Mutations in a minibinder against an Austropuccinia psidii gag domain-containing protein

The target is a retrotransposon gag domain-containing protein from Austropuccinia psidii MF-1.

Target sequence: MLMNKARSPSKYQDGDNISYSEKESLKQLPEASSWPKFSGTGEYDHLELIDYIDGLFIDIPSIPDYWITARINKALKAHASIWYTEMKEIHGRKNWPWWKSQIMQKYSNGTWIWQKAIAFENDKDSVDKDLYDWCFRQSERLAAIDPQMNIQIRKNKILTQLPGELEHAVKCRCNQN

Starting binder sequence: MSWRDLPPEERLRRVRLAIELLDLLLDGSEERDERLFRFLREHGGVSPSTFRRILRRRRRRRR

Folding the sequences together gives this model.
Amino acid sequence: MLMNKARSPSKYQDGDNISYSEKESLKQLPEASSWPKFSGTGEYDHLELIDYIDGLFIDIPSIPDYWITARINKALKAHASIWYTEMKEIHGRKNWPWWKSQIMQKYSNGTWIWQKAIAFENDKDSVDKDLYDWCFRQSERLAAIDPQMNIQIRKNKILTQLPGELEHAVKCRCNQN
Amino acid sequence: MSWRDLPPEERLRRVRLAIELLDLLLDGSEERDERLFRFLREHGGVSPSTFRRILRRRRRRRR
């Protein structure tokens, strides 16, 4: 009768029934050792990891949340790995929205912003740098420093990292026209 | 390597590409996302890892 139907495989599994679609989702999950990493020291990029994990839930919509959150520590180094372990001991199992909020709160701080500002000023363009990656890095650094910065001001600040090339480009355009 | 080791035409091309790329990167409109990704494919300079990072960032920002 109903009592026998209450026996659940949860005591022999992680407490969840895993559907066929969830098992197929686990096969799609890239190894966590390949995920973007951050240390929590220096110029780190916790936002890249957050964007990556947000993307996993979009690209694999049936994936159980805890399969991802249990693997976060493999993407963490040094201070961030220790912090994750401490938070897990204190709070137990938490979902991705909770972890995303905690990572944002802990690692989007004044020291991180200052490291982005230093990196922005020191990372002048050079012929050896990939232009697309350099422009993306510099734009992301400015977004971290001041998310409300006017778009034209951001563009101009990045272009001054090419002072000689900007001067030559303006002069060359005038001469060619 | 120094900028003076490149021909002037290549230096100018890099500045023009930077200007166009920054216009597309910094404008968050959905129409500009499509143009940005087309620009990145057509110009062929972006690494696969950088392209994926840009894609993920723009996709999530638009939500």
């Amino acid at each position: 009768m109903l009592m026998n139907k209450a026996r659940s495989p949860s005591k022999y599994q992680d407490g969840d029934n895993i559907s066929y679609s969830e098992k197929e989702s686990l096969k799609q999950l890239p190894e966590a050792s390949s995920w973007p990493k951050f240390s929590g020291t220096g110029e780190y990029d916790h936002l890249e990891l957050i964007d990556y994990i947000d993307g996993l839930f979009i690209d694999i919509p049936s994936i159980p949340d805890y399969w991802i959150t249990a693997r976060i520590n493999k993407a963490l180094k040094a201070h961030a790995s220790i912090w994750y372990t401490e938070m897990k001991e204190i709070h137990g199992r938490k979902n991705w929205p909770w972890w995303k909020s905690q990572i944002m709160q802990k690692y989007s701080n004044g020291t991180w912003i200052w490291q982005k500002a230093i990196a922005f000023e020191n990372d002048k363009d050079s012929v050896d740098k990939d232009l697309y990656d350099w422009c993306f890095r510099q734009s992301e650094r400015l977004a971290a420093i001041d998310p409300q910065m006017n778009i034209q001001i951001r563009k101009n600040k990045i272009l001054t990292q090419l002072p000689g090339e900007l001067e030559h480009a303006v002069k060359c355009r005038c001469n060619q026209n | 390597m120094s900028w003076r080791d490149l021909p002037p035409e290549e230096r100018l091309r890099r500045v023009r590409l930077a200007i166009e790329l920054l216009d597309l990167l910094l404008d968050g409109s959905e129409e500009r996302d499509e143009r940005l990704f087309r620009f990145l494919r057509e110009h062929g300079g972006v690494s696969p890892s950088t392209f994926r990072r840009i894609l993920r960032r723009r996709r999530r920002r638009r939500r």

All structures and binding effects described here are predicted by computation, and none has been measured.

The first binder mutant, L12->Y + R16->K + L22->V, is predicted to bind more weakly than the starting design, which remains the running best. In the binder's first helix, L22 rests against target C135, K155, I158 and L159, and the shorter valine no longer reaches L159. Binder positions 12 and 16 make little or no contact before or after, so poorer filling of this largely hydrophobic patch is the likeliest cause.

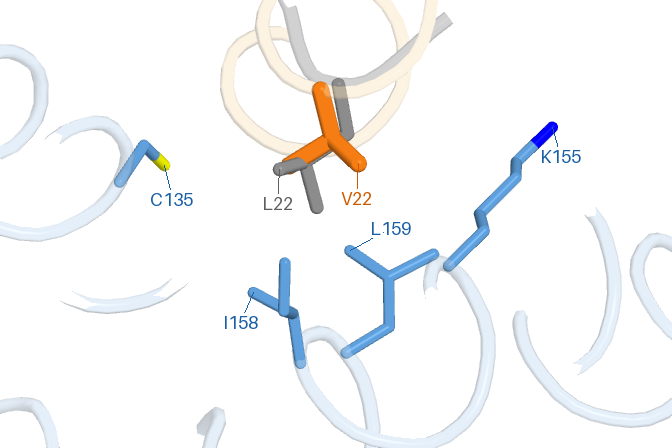
Binder mutation L22->V beside target C135, K155, I158 and L159, with the old side chain in gray, the new one in orange and target residues in blue. The close-ups each come from a single predicted structure, whose polar contacts are dashed; the text counts only contacts that most of the models share.

M1->L + R56->Q ranks lower than the starting design and is dropped. Binder residue 1 still touches target V127, and residue 56, in the third helix, still lies against target D51 and Y52. These contacts do not explain the result, although glutamine removes a positive charge beside an acidic surface, and binder R53 loses its salt bridge to target D133.

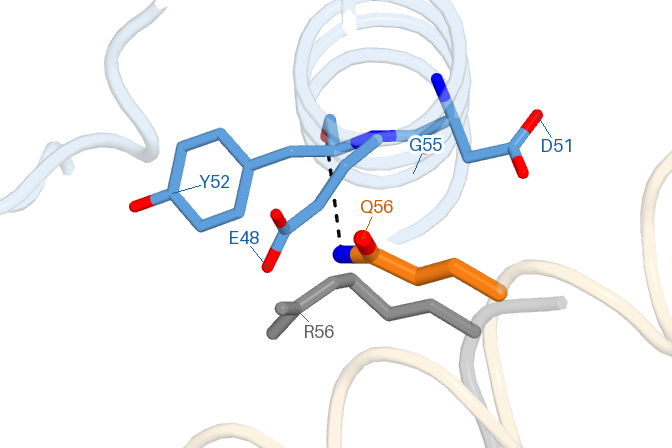
Binder mutation R56->Q with target E48, D51, Y52 and G55.

With R16->E + L21->F, both in the first helix, the modelled interaction gets stronger. Binder R16 has no lasting partner, whereas glutamate forms a salt bridge with target K171. Phenylalanine keeps the leucine's contacts with target Y132 and C135, offering them a broader, aromatic face. Binder R11 also pairs with target E167, and binder L12 meets target H168 and K171. Either mutation could be responsible, and both enter the running best.

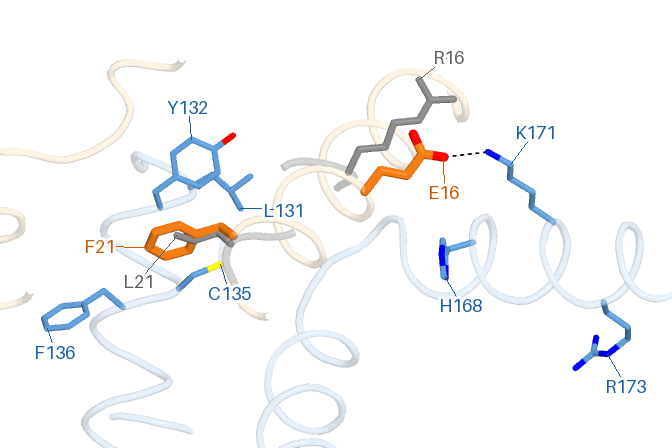
Binder mutations L21->F and R16->E with target residues including Y132, C135, H168 and K171.

H43->N + I54->M leaves predicted binding about the same and is not kept. In the binder's second helix, asparagine touches target Y132 as histidine does, and in the third, methionine takes over isoleucine's contact with target F136. Both positions appear to tolerate a substitute that reaches the same aromatic ring.

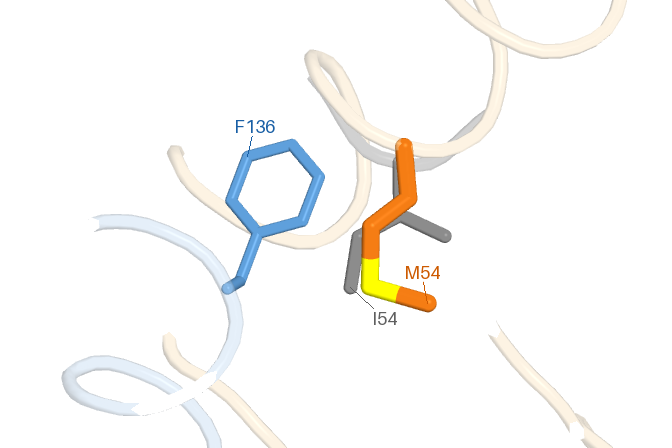
Binder mutation I54->M beside target F136.

The mutant F21->L + F39->I + V46->H ranks far lower than the running best. All three binder positions still touch target Y132, and the new loop histidine adds a backbone hydrogen bond to target D130, but binder R11 and L12 lose their hold on target E167, H168 and K171. Removing aromatic rings from around target Y132 plausibly loosens the fit, though the more polar residue at binder position 46 may contribute.

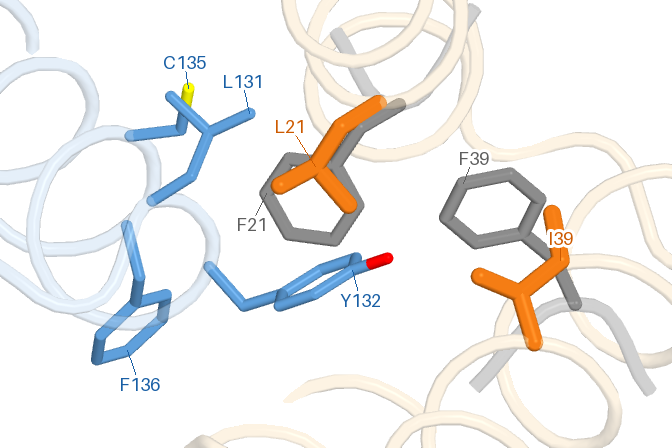
Binder mutations F21->L and F39->I with target L131, Y132, C135 and F136.

For I19->L + R56->N, the modelled interaction gets weaker. The binder shifts on the target, and its residue 19, in the first helix, exchanges target L159 and H168 for V170. Binder R56, which in the running best forms a salt bridge with target E48 and touches D51 and Y52, gives way to an asparagine that reaches only D51. Both the altered hydrophobic shape and the lost charge could matter, and neither mutation is retained.

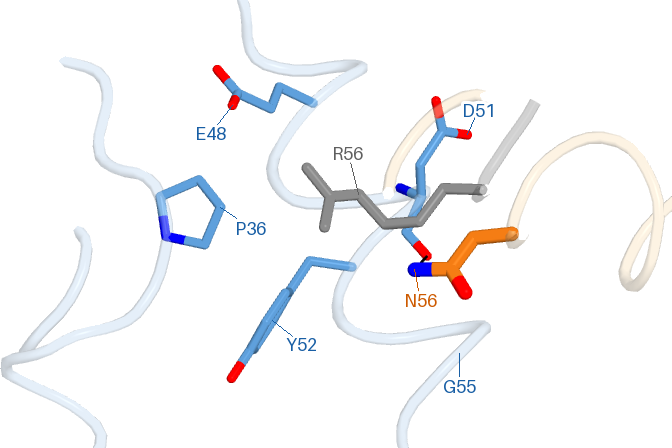
Binder mutation R56->N with target residues including E48, D51 and Y52.

R14->V + F21->M is predicted to bind much more weakly than the running best. Valine at position 14 of the binder's first helix still touches target L131 but cannot replace arginine's salt bridge to target D125. Methionine at binder position 21 keeps target Y132 and loses C135. The decline may reflect the loss of a charged anchor together with the exchange of a rigid ring for a flexible chain.

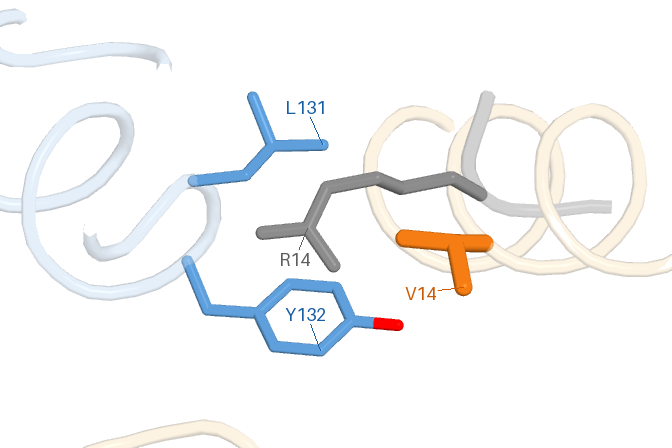
Binder mutation R14->V near target L131 and Y132, with the old binder superimposed on the new pose.

L25->Y + G28->D + I54->M is predicted to bind more tightly and becomes the running best. In the binder's first helix, tyrosine preserves the leucine's contact with target F136 and adds a hydrogen bond to target E140, suiting a site where an aromatic ring adjoins an acid. Binder R61 also gains a salt bridge to target E140. Binder loop residue 28 stays free of the target, and M54 touches target F136 as isoleucine does. Since I54->M also appears in the earlier neutral mutant, Y25 is the likeliest contributor, although it is not tested alone.

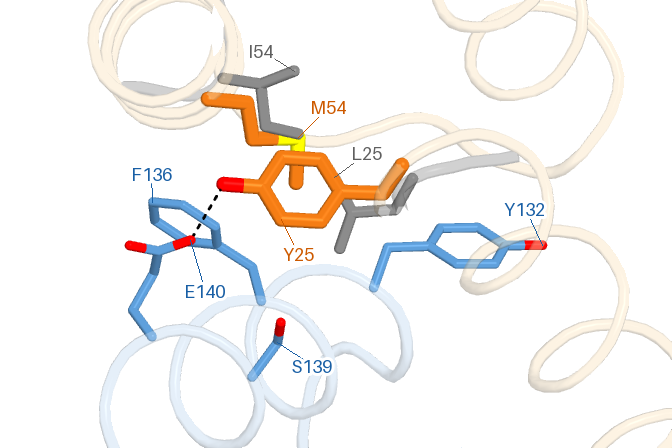
Binder mutations L25->Y and I54->M with target Y132, F136, S139 and E140.

L12->N + V15->P + R56->E ranks lower and is set aside. Binder residue 12 has no consistent partner in either form. Proline at binder position 15 extends valine's contact with target L162 to L166 and V170, but may strain the first helix. Glutamate at binder position 56 loses the salt bridge to target E48 and the contact with Y52, and only grazes D51, consistent with repulsion between like charges.

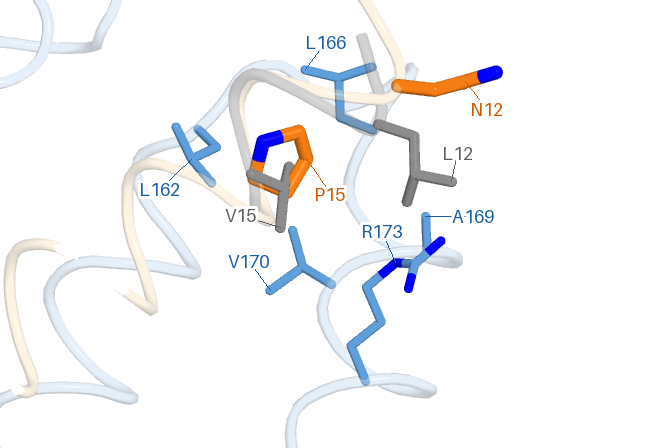
Binder mutations V15->P and L12->N with target L162, L166, A169, V170 and R173.

The modelled interaction of M1->Q + L22->I + D23->S is much weaker than that of the running best. Isoleucine at binder position 22 retains target C135 and I158 but loses K155 and L159, suggesting, as valine does, that branching near the backbone fits poorly here. Next to it, serine reduces binder D23's salt bridge with target K155 to a hydrogen bond. Binder Q1 only brushes target V127, and binder R14 loses its polar links to target D125 and K129.

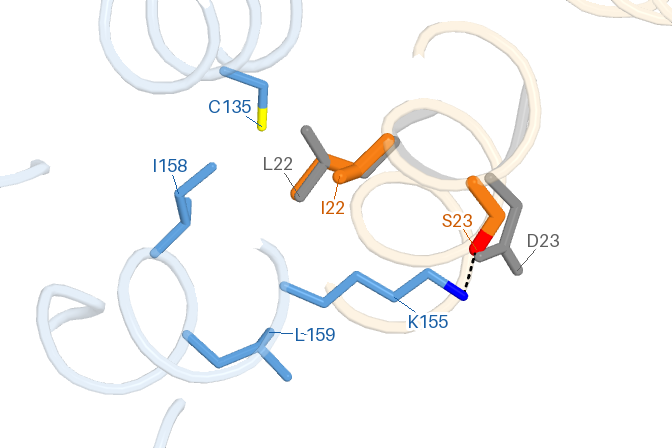
Binder mutations L22->I and D23->S with target C135, K155, I158 and L159.

E16->D + F21->L + D23->L ranks far lower, and the mutant cannot be placed reliably on the target, so only the old contacts offer clues. In the running best, binder F21 lies against target Y132, C135 and F136, and binder D23 pairs with target K155, while binder E16 no longer holds a stable contact. Losing the ring at position 21 and the charge at position 23 therefore seems more important than shortening the glutamate.

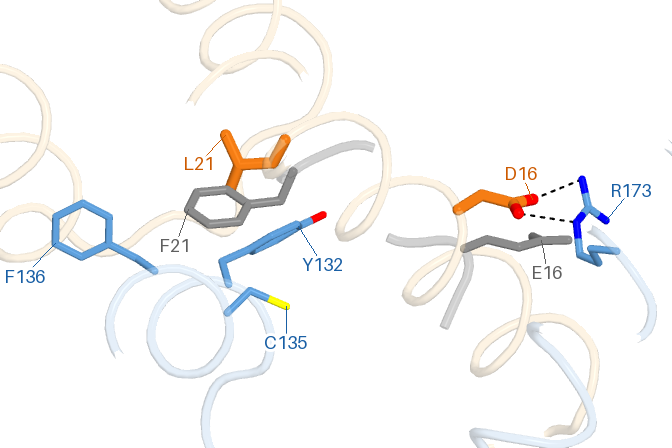
Binder mutations F21->L and E16->D with target Y132, C135, F136 and R173.

A binder carrying S2->M + D23->Y + T50->L is predicted to bind far more weakly. Its residue 2 remains peripheral, and leucine in the third helix turns threonine's glancing contacts into fuller ones with target Y132, D133 and F136. Tyrosine at binder position 23, however, leans on target K155 without pairing with its charge, and binder R14 again lets go of target D125 and K129. The lost polar contacts may outweigh the added packing.

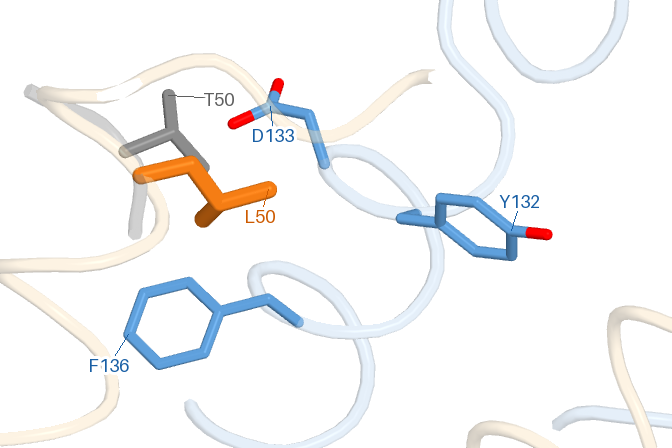
Binder mutation T50->L with target Y132, D133 and F136.

With L17->W + D23->W + R57->L, the modelled interaction gets much weaker, and no dependable bound arrangement emerges. In the running best, binder L17 touches target Y132, binder D23 pairs with target K155, and R57 in the binder's third helix forms salt bridges with target D45, D51 and E140. The mutant removes both charges and adds bulky rings to the first helix, and any of these changes could disrupt the fit.

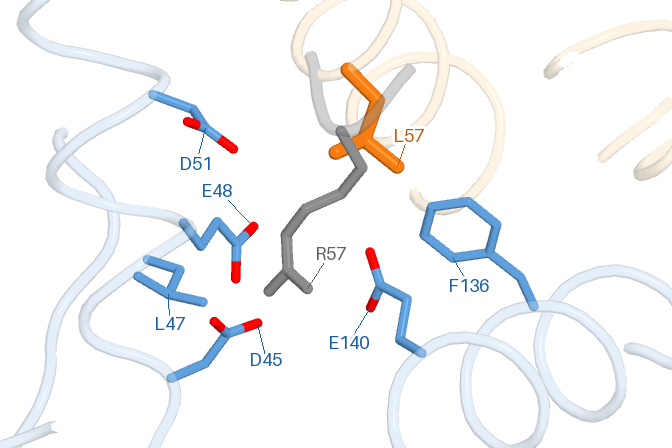
Binder mutation R57->L with target residues including D45, D51, F136 and E140.

R11->W + R14->Y + R63->F ranks lower, leaving the running best unchanged. Tryptophan gives binder position 11 new contacts with target E165 and L166, while the binder's terminal residue stays unengaged. Tyrosine at binder position 14 keeps target L131 and hydrogen bonds to the target backbone at V127 and D128 in place of S126 and K129. Like valine, it forfeits the salt bridge to target D125, which suggests that the charge matters here.

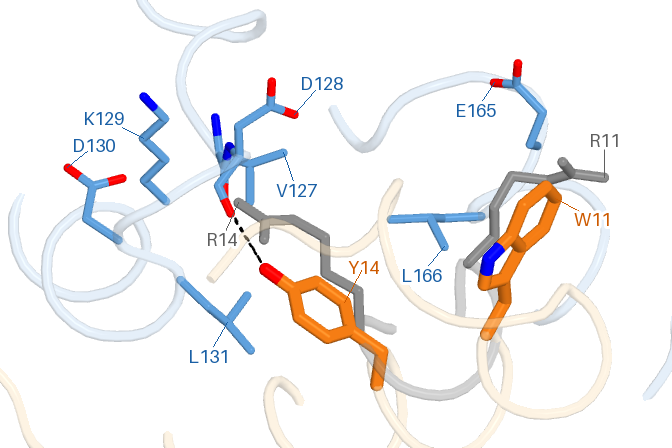
Binder mutations R14->Y and R11->W with target residues including V127, D128, L131, E165 and L166.

The mutant F21->P + G45->A + R53->D ranks far lower than the running best, with no trustworthy placement on the target. Proline removes the binder ring that contacts target Y132, C135 and F136, and probably distorts the first helix. Aspartate reverses the charge of binder R53, which pairs with target E48 and touches F136 from the third helix. Binder loop residue G45 makes only faint contact, so the other mutations are likelier causes.

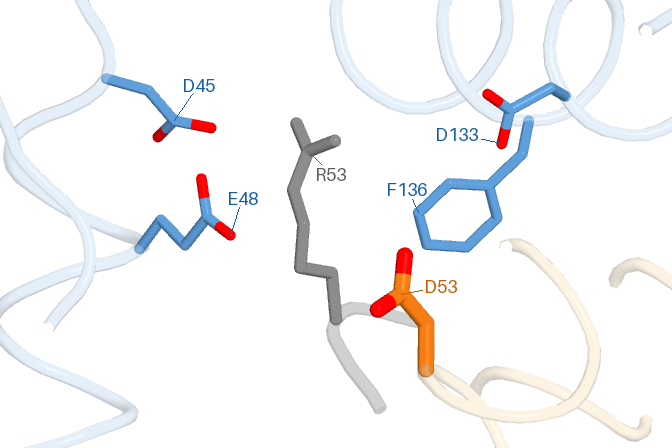
Binder mutation R53->D with target D45, E48, D133 and F136.

S2->K + V15->T + R57->A is predicted to bind more tightly, and all three mutations are kept. Where binder V15 touches target L162, the similarly sized threonine hydrogen bonds to the backbone of target G164 and meets H168. Binder residue 2 still only skims target V127. Alanine gives up the salt bridges of binder R57, but binder R60 now pairs with target E140. The new hydrogen bond and this substitute pairing may explain the gain, though no mutation is isolated.

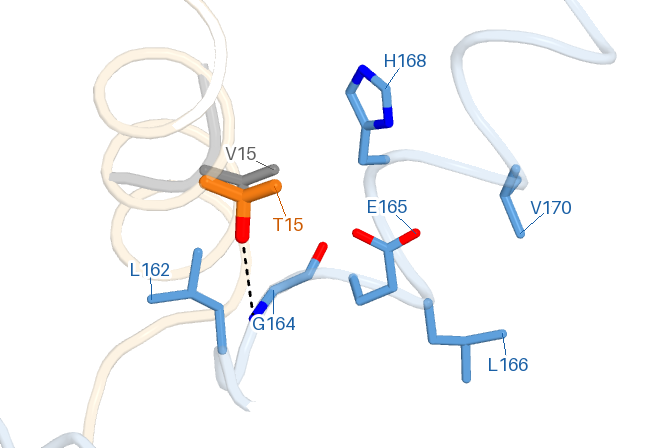
Binder mutation V15->T with target residues including L162, G164 and H168.

The best design overall carries S2->K + V15->T + R16->E + L21->F + L25->Y + G28->D + I54->M + R57->A. It ranks far higher than the starting design, and its interface is predicted with confidence.

Final binder sequence: MKWRDLPPEERLRRTELAIEFLDLYLDDSEERDERLFRFLREHGGVSPSTFRRMLRARRRRRR

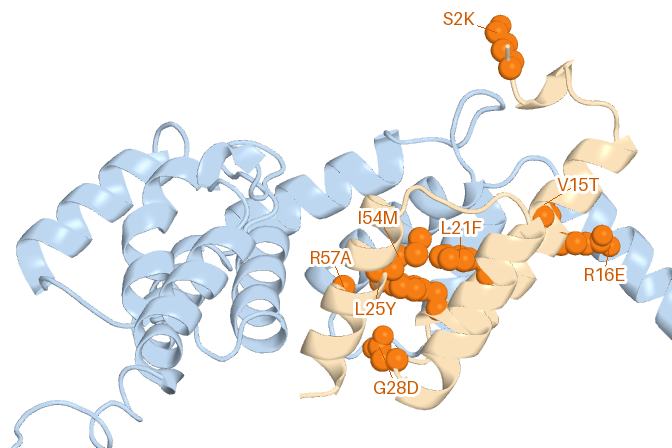
The final complex, with the target in pale blue, the binder in pale orange and side chains that differ from the start as orange spheres.

The predictions favor a binder whose first helix carries the core of the interface: aromatic F21 against target Y132, C135 and F136, L22 against target I158 and L159, and Y25 spanning target F136 and E140. Around this core they favor matched polar groups, with binder R14 at target D125, binder D23 at target K155, binder E16 at target K171 and binder T15 at the backbone of target G164. In the binder's third helix, R53, R56 and R60 suit the acidic surface around target E48, D51 and E140, although binder R57 appears dispensable. The predictions disfavor replacing binder R14, F21, D23 or R56, putting valine or isoleucine at position 22, introducing acids at 53 or 56, and placing proline at 15 or 21, with the caveat that each of these changes is seen only alongside others.